# A nanobody against a von Hippel-Lindau beta domain protein

The surface this nanobody covers is a patch of beta strands and neighbouring loops, where aromatic side chains lie alongside polar ones. It belongs to a von Hippel-Lindau disease tumour suppressor beta domain-containing protein from Agaricomycetidae. Every structure and binding outcome here comes from computation, and none from experiment.

Target sequence: MASPQRIDGAAHGNLVNILPIGAYNEPSVRSANSNTQTNIAFVNFRANPVHIWWRSFDAQRVSYGVVAANGGRQDMRTYLTHPWVVTDEESGEALGVWMPIPEGGLVVVT

Starting nanobody: EVQLVESGGGVVQPGGSLRLSCAASGFTFSRYSMYWYRQAAGIERELIASIAAGGSTYYVDSVKGRFTISRDNSENTMYLQMNSLRAEDTGLYYCARPRHPGAPPPPDFDYWGQGTLVTVSS

This is the structural model for those sequences.
Amino acid sequence: MASPQRIDGAAHGNLVNILPIGAYNEPSVRSANSNTQTNIAFVNFRANPVHIWWRSFDAQRVSYGVVAANGGRQDMRTYLTHPWVVTDEESGEALGVWMPIPEGGLVVVT
Amino acid sequence: EVQLVESGGGVVQPGGSLRLSCAASGFTFSRYSMYWYRQAAGIERELIASIAAGGSTYYVDSVKGRFTISRDNSENTMYLQMNSLRAEDTGLYYCARPRHPGAPPPPDFDYWGQGTLVTVSS
């Protein structure tokens, strides 16, 4: 699928599925500003918990916590330009980098 | 040395007003989003309002329309104007600095003030 699909959240509005940029690209991205607020949600369908990280203005990972295995979900406010990194909690493997979108984005981790 | 010092708390009747100040020193205040939290007895600190370095504001629903956050970067001071105060606004009010400028909410905080007490009594 070339474009994100719209996925309705339970009573939380319409979020649009975001495709990742591959984890190899993490060193080349960082947050640029916090001028335009949007929403992002993470849904973890993996059998292991995952960790979500904000990629700071200084290109550092800043922890925003763990999303439980098997359908765990975390909704939050974020800003356009803010890359989010998701890692496997046990191995530390980077699974991808996601960029928020104006419509509000859904990150589906598989 | 980073310091945050709150002032302006006191005792007020319901419907009254108070203006809190948070005086900051030891860092480049204008680069940081700043936050007000409050803590009522026996409960966790709760977010009240925030103001970004660029001036954009956020309020929790329970204070929208009654409280106004502002900042004066030339005085390194953040303010909270509290109007139409209610008994449930009673608590210790803290200012806080995020560890990382620009962080999405809720950020980690690396510095907190000692707090200023607001009592709204009938």

Residues are numbered sequentially along each chain, not by an antibody scheme. At the start, the binder's CDR3 loop supplies most contacts: His100 rests on target Trp54 and Val62, Ala103 on target Trp54, Pro104 among target Trp54, Tyr64, His82 and Trp84, and Pro105 on target Arg77. Binder Tyr58, in CDR2, also meets that arginine. Each variant is made from the running best and compared with it.

## Gly102Lys

With Gly102Lys in the binder, predicted affinity falls sharply. The glycine's backbone hydrogen-bonds to target Ser34, whereas the lysine variant has no reliable modelled pose. A long, charged side chain may crowd this part of CDR3. The starting design remains the running best.

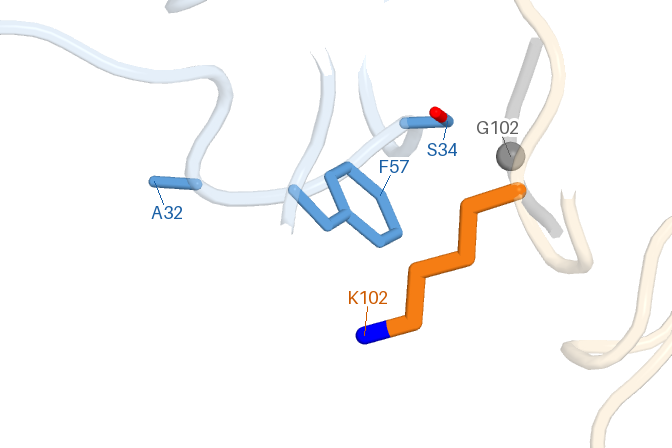
Gly102Lys is overlaid on the earlier pose, with the old side chain gray, the new one orange, and target Ala32, Ser34 and Phe57 blue. In every panel, a dashed line is a polar contact in that particular model; a bond that most other predictions lack is treated as absent in the text.

## Ala52Ser and Pro106Tyr

Together, Ala52Ser and Pro106Tyr are predicted to leave the nanobody binding more tightly. In CDR2, Ser52 grazes target Ser34, where alanine has no steady contact. In CDR3, proline only brushes target Tyr64, but tyrosine packs against it and hydrogen-bonds to the backbone of target Tyr64 and Gly65.

The pose shifts, bringing binder Leu47 against target Arg77, while binder Tyr58 gains a hydrogen bond to that arginine and contact with target Gln37. The credit cannot be divided here, and both mutations are carried forward.

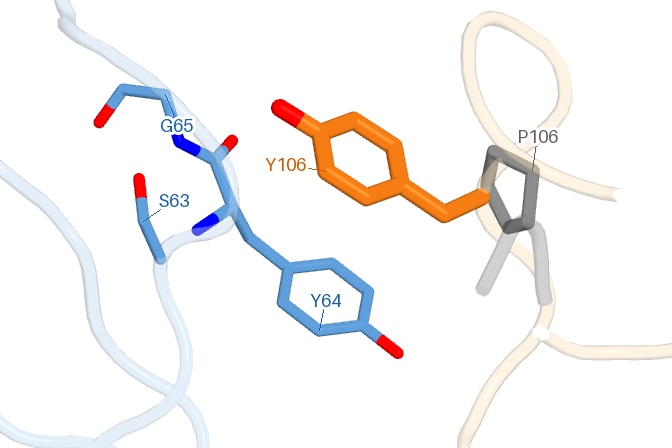
Pro106Tyr is shown with target Ser63, Tyr64 and Gly65.

## Tyr58His

Tyr58His is computed to be roughly binding-neutral. Histidine gives up tyrosine's packing and hydrogen bond with target Arg77, but stays against target Gln37 and adds a hydrogen bond there. The exchange may about balance, and the running best keeps tyrosine.

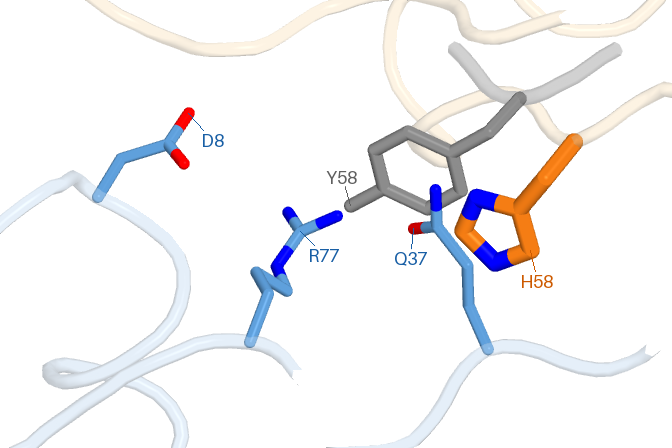
Tyr58His is shown with target Asp8, Gln37 and Arg77.

## Ala103Glu and Tyr106Pro

When Ala103Glu and Tyr106Pro enter the binder, predicted affinity drops steeply, and no dependable pose emerges. Glutamate puts a charge where alanine's methyl meets target Trp54, and proline lacks the hydroxyl that tyrosine can offer the target backbone. Either could be responsible, and neither is kept.

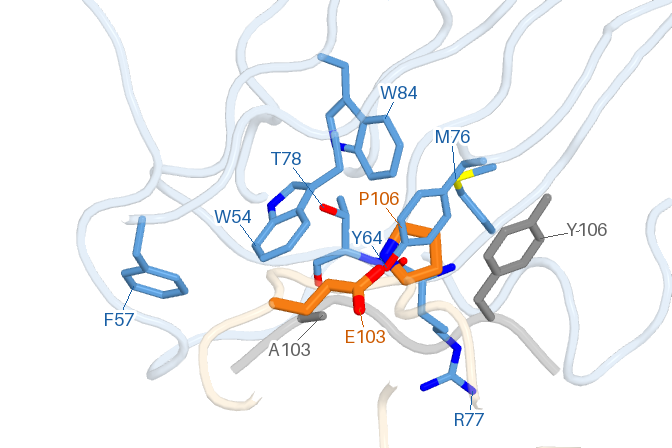
Ala103Glu and Tyr106Pro are laid onto the earlier pose near target Trp54, Phe57, Tyr64 and Arg77.

## His100Phe

His100Phe is expected to leave the nanobody binding far less tightly. Histidine lies against target Trp54 and Val62, seemingly good partners for phenylalanine, yet the variant cannot be placed with confidence. The smaller ring or its polar nitrogens may matter. Histidine stays.

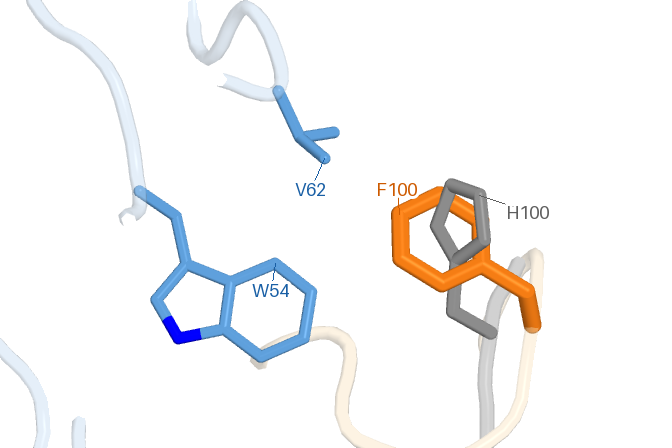
His100Phe is superimposed on the earlier pose beside target Trp54 and Val62.

## Tyr35Phe and Ala103Pro

Tyr35Phe with Ala103Pro is a large predicted loss for binding, and the pose becomes uncertain. Phenylalanine removes the CDR1 hydroxyl that hydrogen-bonds to target Tyr79, while proline constrains the CDR3 backbone beside target Trp54. Their effects cannot be separated, and both are dropped.

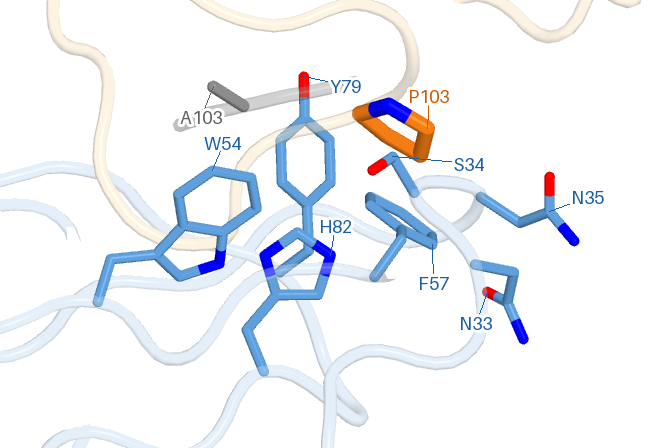
Ala103Pro is overlaid on the earlier pose near target Ser34, Trp54, Phe57, Tyr79 and His82.

## Tyr106Leu

With Tyr106Leu in place, computed affinity falls a long way, and the model finds no convincing arrangement. Leucine's side chain cannot reproduce tyrosine's hydrogen bonds to the backbone of target Tyr64 and Gly65, which may help hold the current pose. The running best is unchanged.

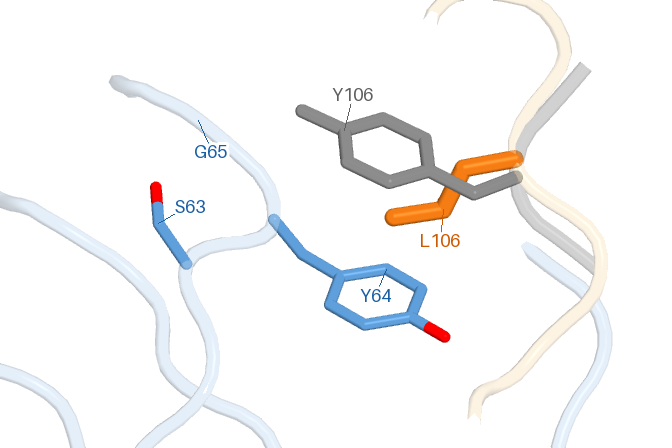
Tyr106Leu is laid onto the earlier pose beside target Ser63, Tyr64 and Gly65.

## Pro105Gly

Pro105Gly is predicted to leave the nanobody binding more tightly. Proline simply rests against target Arg77, whereas glycine hydrogen-bonds to it through its backbone, including a main-chain to main-chain link. Glycine has the amide hydrogen and flexibility that proline lacks, which plausibly lets CDR3 pair with this target strand.

The pose shifts. Binder Ser52 gains a hydrogen bond to the backbone of target Ser34 and packing against target Tyr79. Binder Tyr35 and Ser50 lose their hydrogen bonds to target Tyr79 and Gln37 respectively, and binder Leu47 leaves target Arg77. This variant becomes the running best.

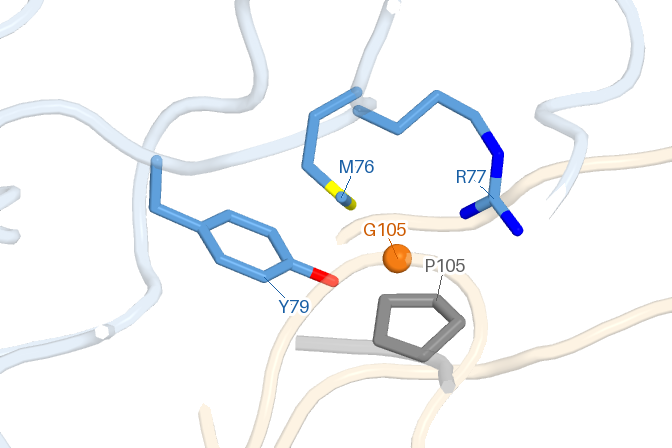
Pro105Gly is shown with target Met76, Arg77 and Tyr79.

## Tyr58Asn

Tyr58Asn is a heavy loss for modelled binding. Tyrosine now lies against target Asp8 and Arg77; asparagine keeps the arginine contact, loses the aspartate and hydrogen-bonds to target Gln37. Binder Ser56 also gains contact with that glutamine, and binder Gly102 a backbone hydrogen bond to target Ser34. These additions apparently cannot replace a broad aromatic ring, and tyrosine is retained.

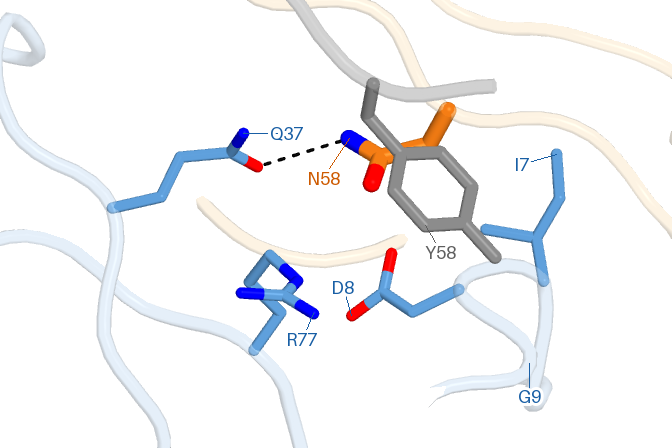
Tyr58Asn is shown with target Asp8, Gln37 and Arg77.

## His100Met

When His100Met is introduced, predicted affinity falls sharply, with no trustworthy pose. Methionine is hydrophobic enough for target Trp54 and Val62, so this result, like that for phenylalanine, suggests a need for histidine's shape or polarity. The mutation is set aside.

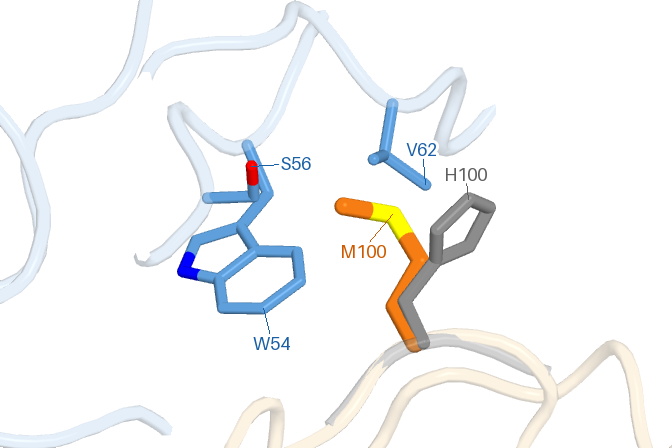
His100Met is overlaid on the earlier pose near target Trp54, Ser56 and Val62.

## Ser52Ala

Ser52Ala is expected to leave binding much weaker. Alanine still touches target Ser34 and Tyr79 but loses the hydrogen bond to the Ser34 backbone. Although binder Gly102 gains a backbone bond to that same residue, this single change points to the binder's serine hydroxyl as important in the present pose. Serine stays.

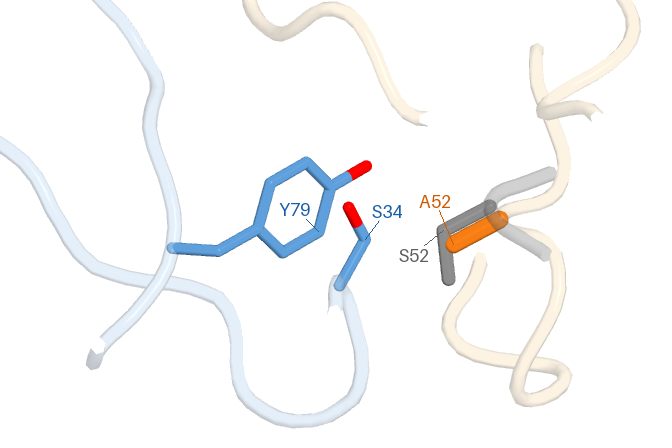
Ser52Ala is shown with target Ser34 and Tyr79.

## Gly102Ala

Gly102Ala is a large computed loss for binding. Glycine only skims target Ser34, Trp54, Phe57 and His82, yet adding a methyl group leaves the complex without a reliable pose. Space may be tight, or the loop may need backbone angles that favor glycine, which is kept.

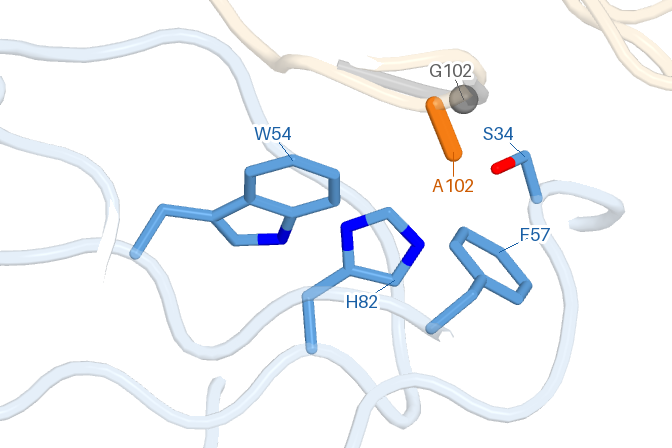
Gly102Ala is superimposed on the earlier pose among target Ser34, Trp54, Phe57 and His82.

## Gly102Thr

With Gly102Thr in the binder, predicted affinity again drops steeply, and no settled pose replaces glycine's light contacts. Long, small and branched side chains all fare badly here, suggesting that having a side chain at all is the difficulty. The running best stands.

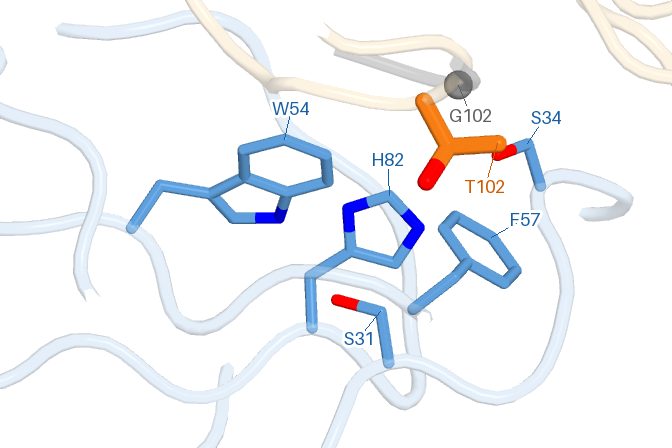
Gly102Thr is laid onto the earlier pose among target Ser31, Ser34, Trp54, Phe57 and His82.

## Pro104Leu

Pro104Leu is predicted to leave the nanobody binding far less tightly. Proline nestles among target Trp54, Tyr64, Thr78, Tyr79 and Trp84, with a backbone hydrogen bond to Tyr64, while the leucine variant cannot be positioned reliably. The compact ring probably both fits this aromatic pocket and shapes the loop. Proline is retained.

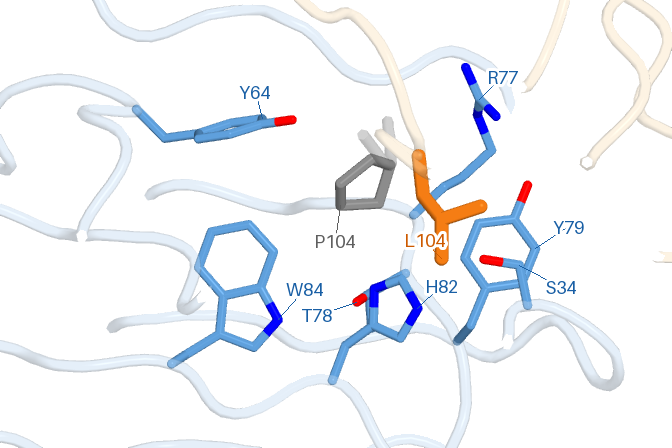
Pro104Leu is overlaid on the earlier pose among target Tyr64, Thr78, Tyr79, His82 and Trp84.

## Tyr106Asn

Tyr106Asn is a predicted gain for binding. Since the shift accompanying Pro105Gly, tyrosine only brushes target Tyr64 and Met76. Asparagine instead lies against target Asp8 and hydrogen-bonds to it through its own backbone. A smaller polar residue may settle more easily against this target loop, and the mutation is carried forward.

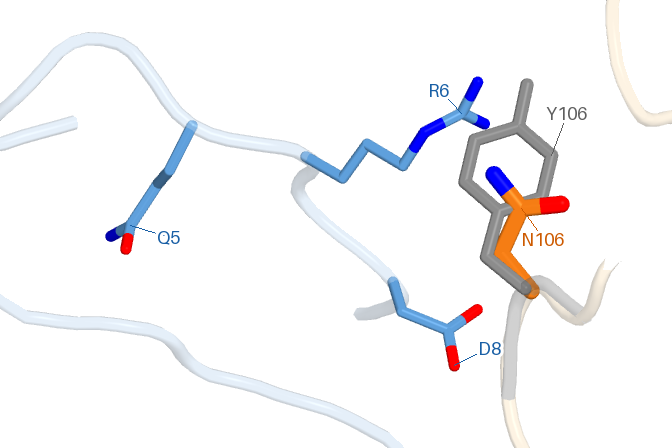
Tyr106Asn is shown with target Gln5, Arg6 and Asp8.

## Ala103Trp and Pro104Tyr

When Ala103Trp and Pro104Tyr go in together, computed affinity falls greatly, and no credible pose remains. Large aromatics replace the methyl on target Trp54 and the proline in the adjoining pocket. Crowding is a likely cause, though neither mutation is tested alone. Both are discarded.

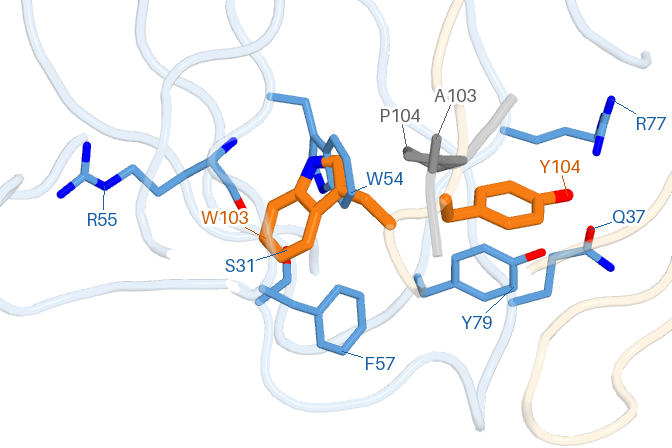
Ala103Trp and Pro104Tyr are laid onto the earlier pose near target Trp54, Phe57, Arg77 and Tyr79.

## Ala52Ser, Pro105Gly and Pro106Asn combined

The best design of the series differs from the start by Ala52Ser, Pro105Gly and Pro106Asn. Its interface is modelled with confidence, and its predicted binding is far better than the starting design's.

Final nanobody: EVQLVESGGGVVQPGGSLRLSCAASGFTFSRYSMYWYRQAAGIERELIASISAGGSTYYVDSVKGRFTISRDNSENTMYLQMNSLRAEDTGLYYCARPRHPGAPGNPDFDYWGQGTLVTVSS

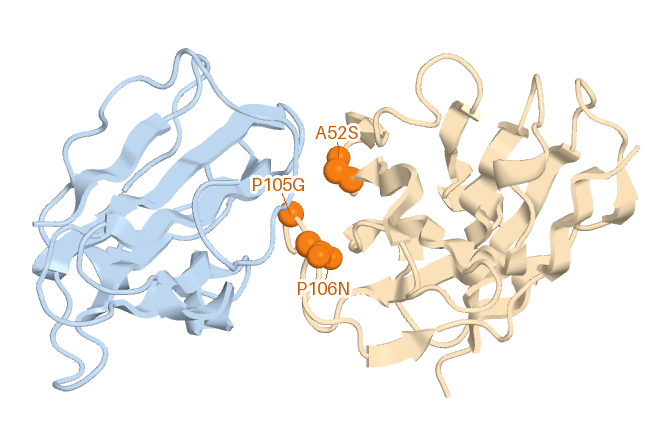
The whole final complex is shown with the target pale blue, the binder pale orange and the side chains that differ from the start as orange spheres.

## What this target wants from a binder

The predictions favor a compact CDR3 against the target's aromatic patch: histidine at binder position 100 beside target Val62, glycine at 102, alanine at 103 on target Trp54, and proline at 104 in the pocket lined by target Trp54, Tyr64, Tyr79 and Trp84.

Around that core, they favor hydrogen bonds involving backbone, from binder Gly105 to target Arg77, binder Ser52 to target Ser34, and binder Asn106 to target Asp8. The preference at 106 appears to depend on the pose, as asparagine is tested only alongside Gly105. At binder position 58, they favor a ring: tyrosine, or histidine in the earlier pose.

The changes to avoid, by the same predictions, are side chains at binder position 102, purely hydrophobic replacements at 100, leucine at 104, and loss of the hydroxyl at 52 or the ring at 58. Charge, bulk or proline at 103 is also suspect, although each appears only in a double mutation.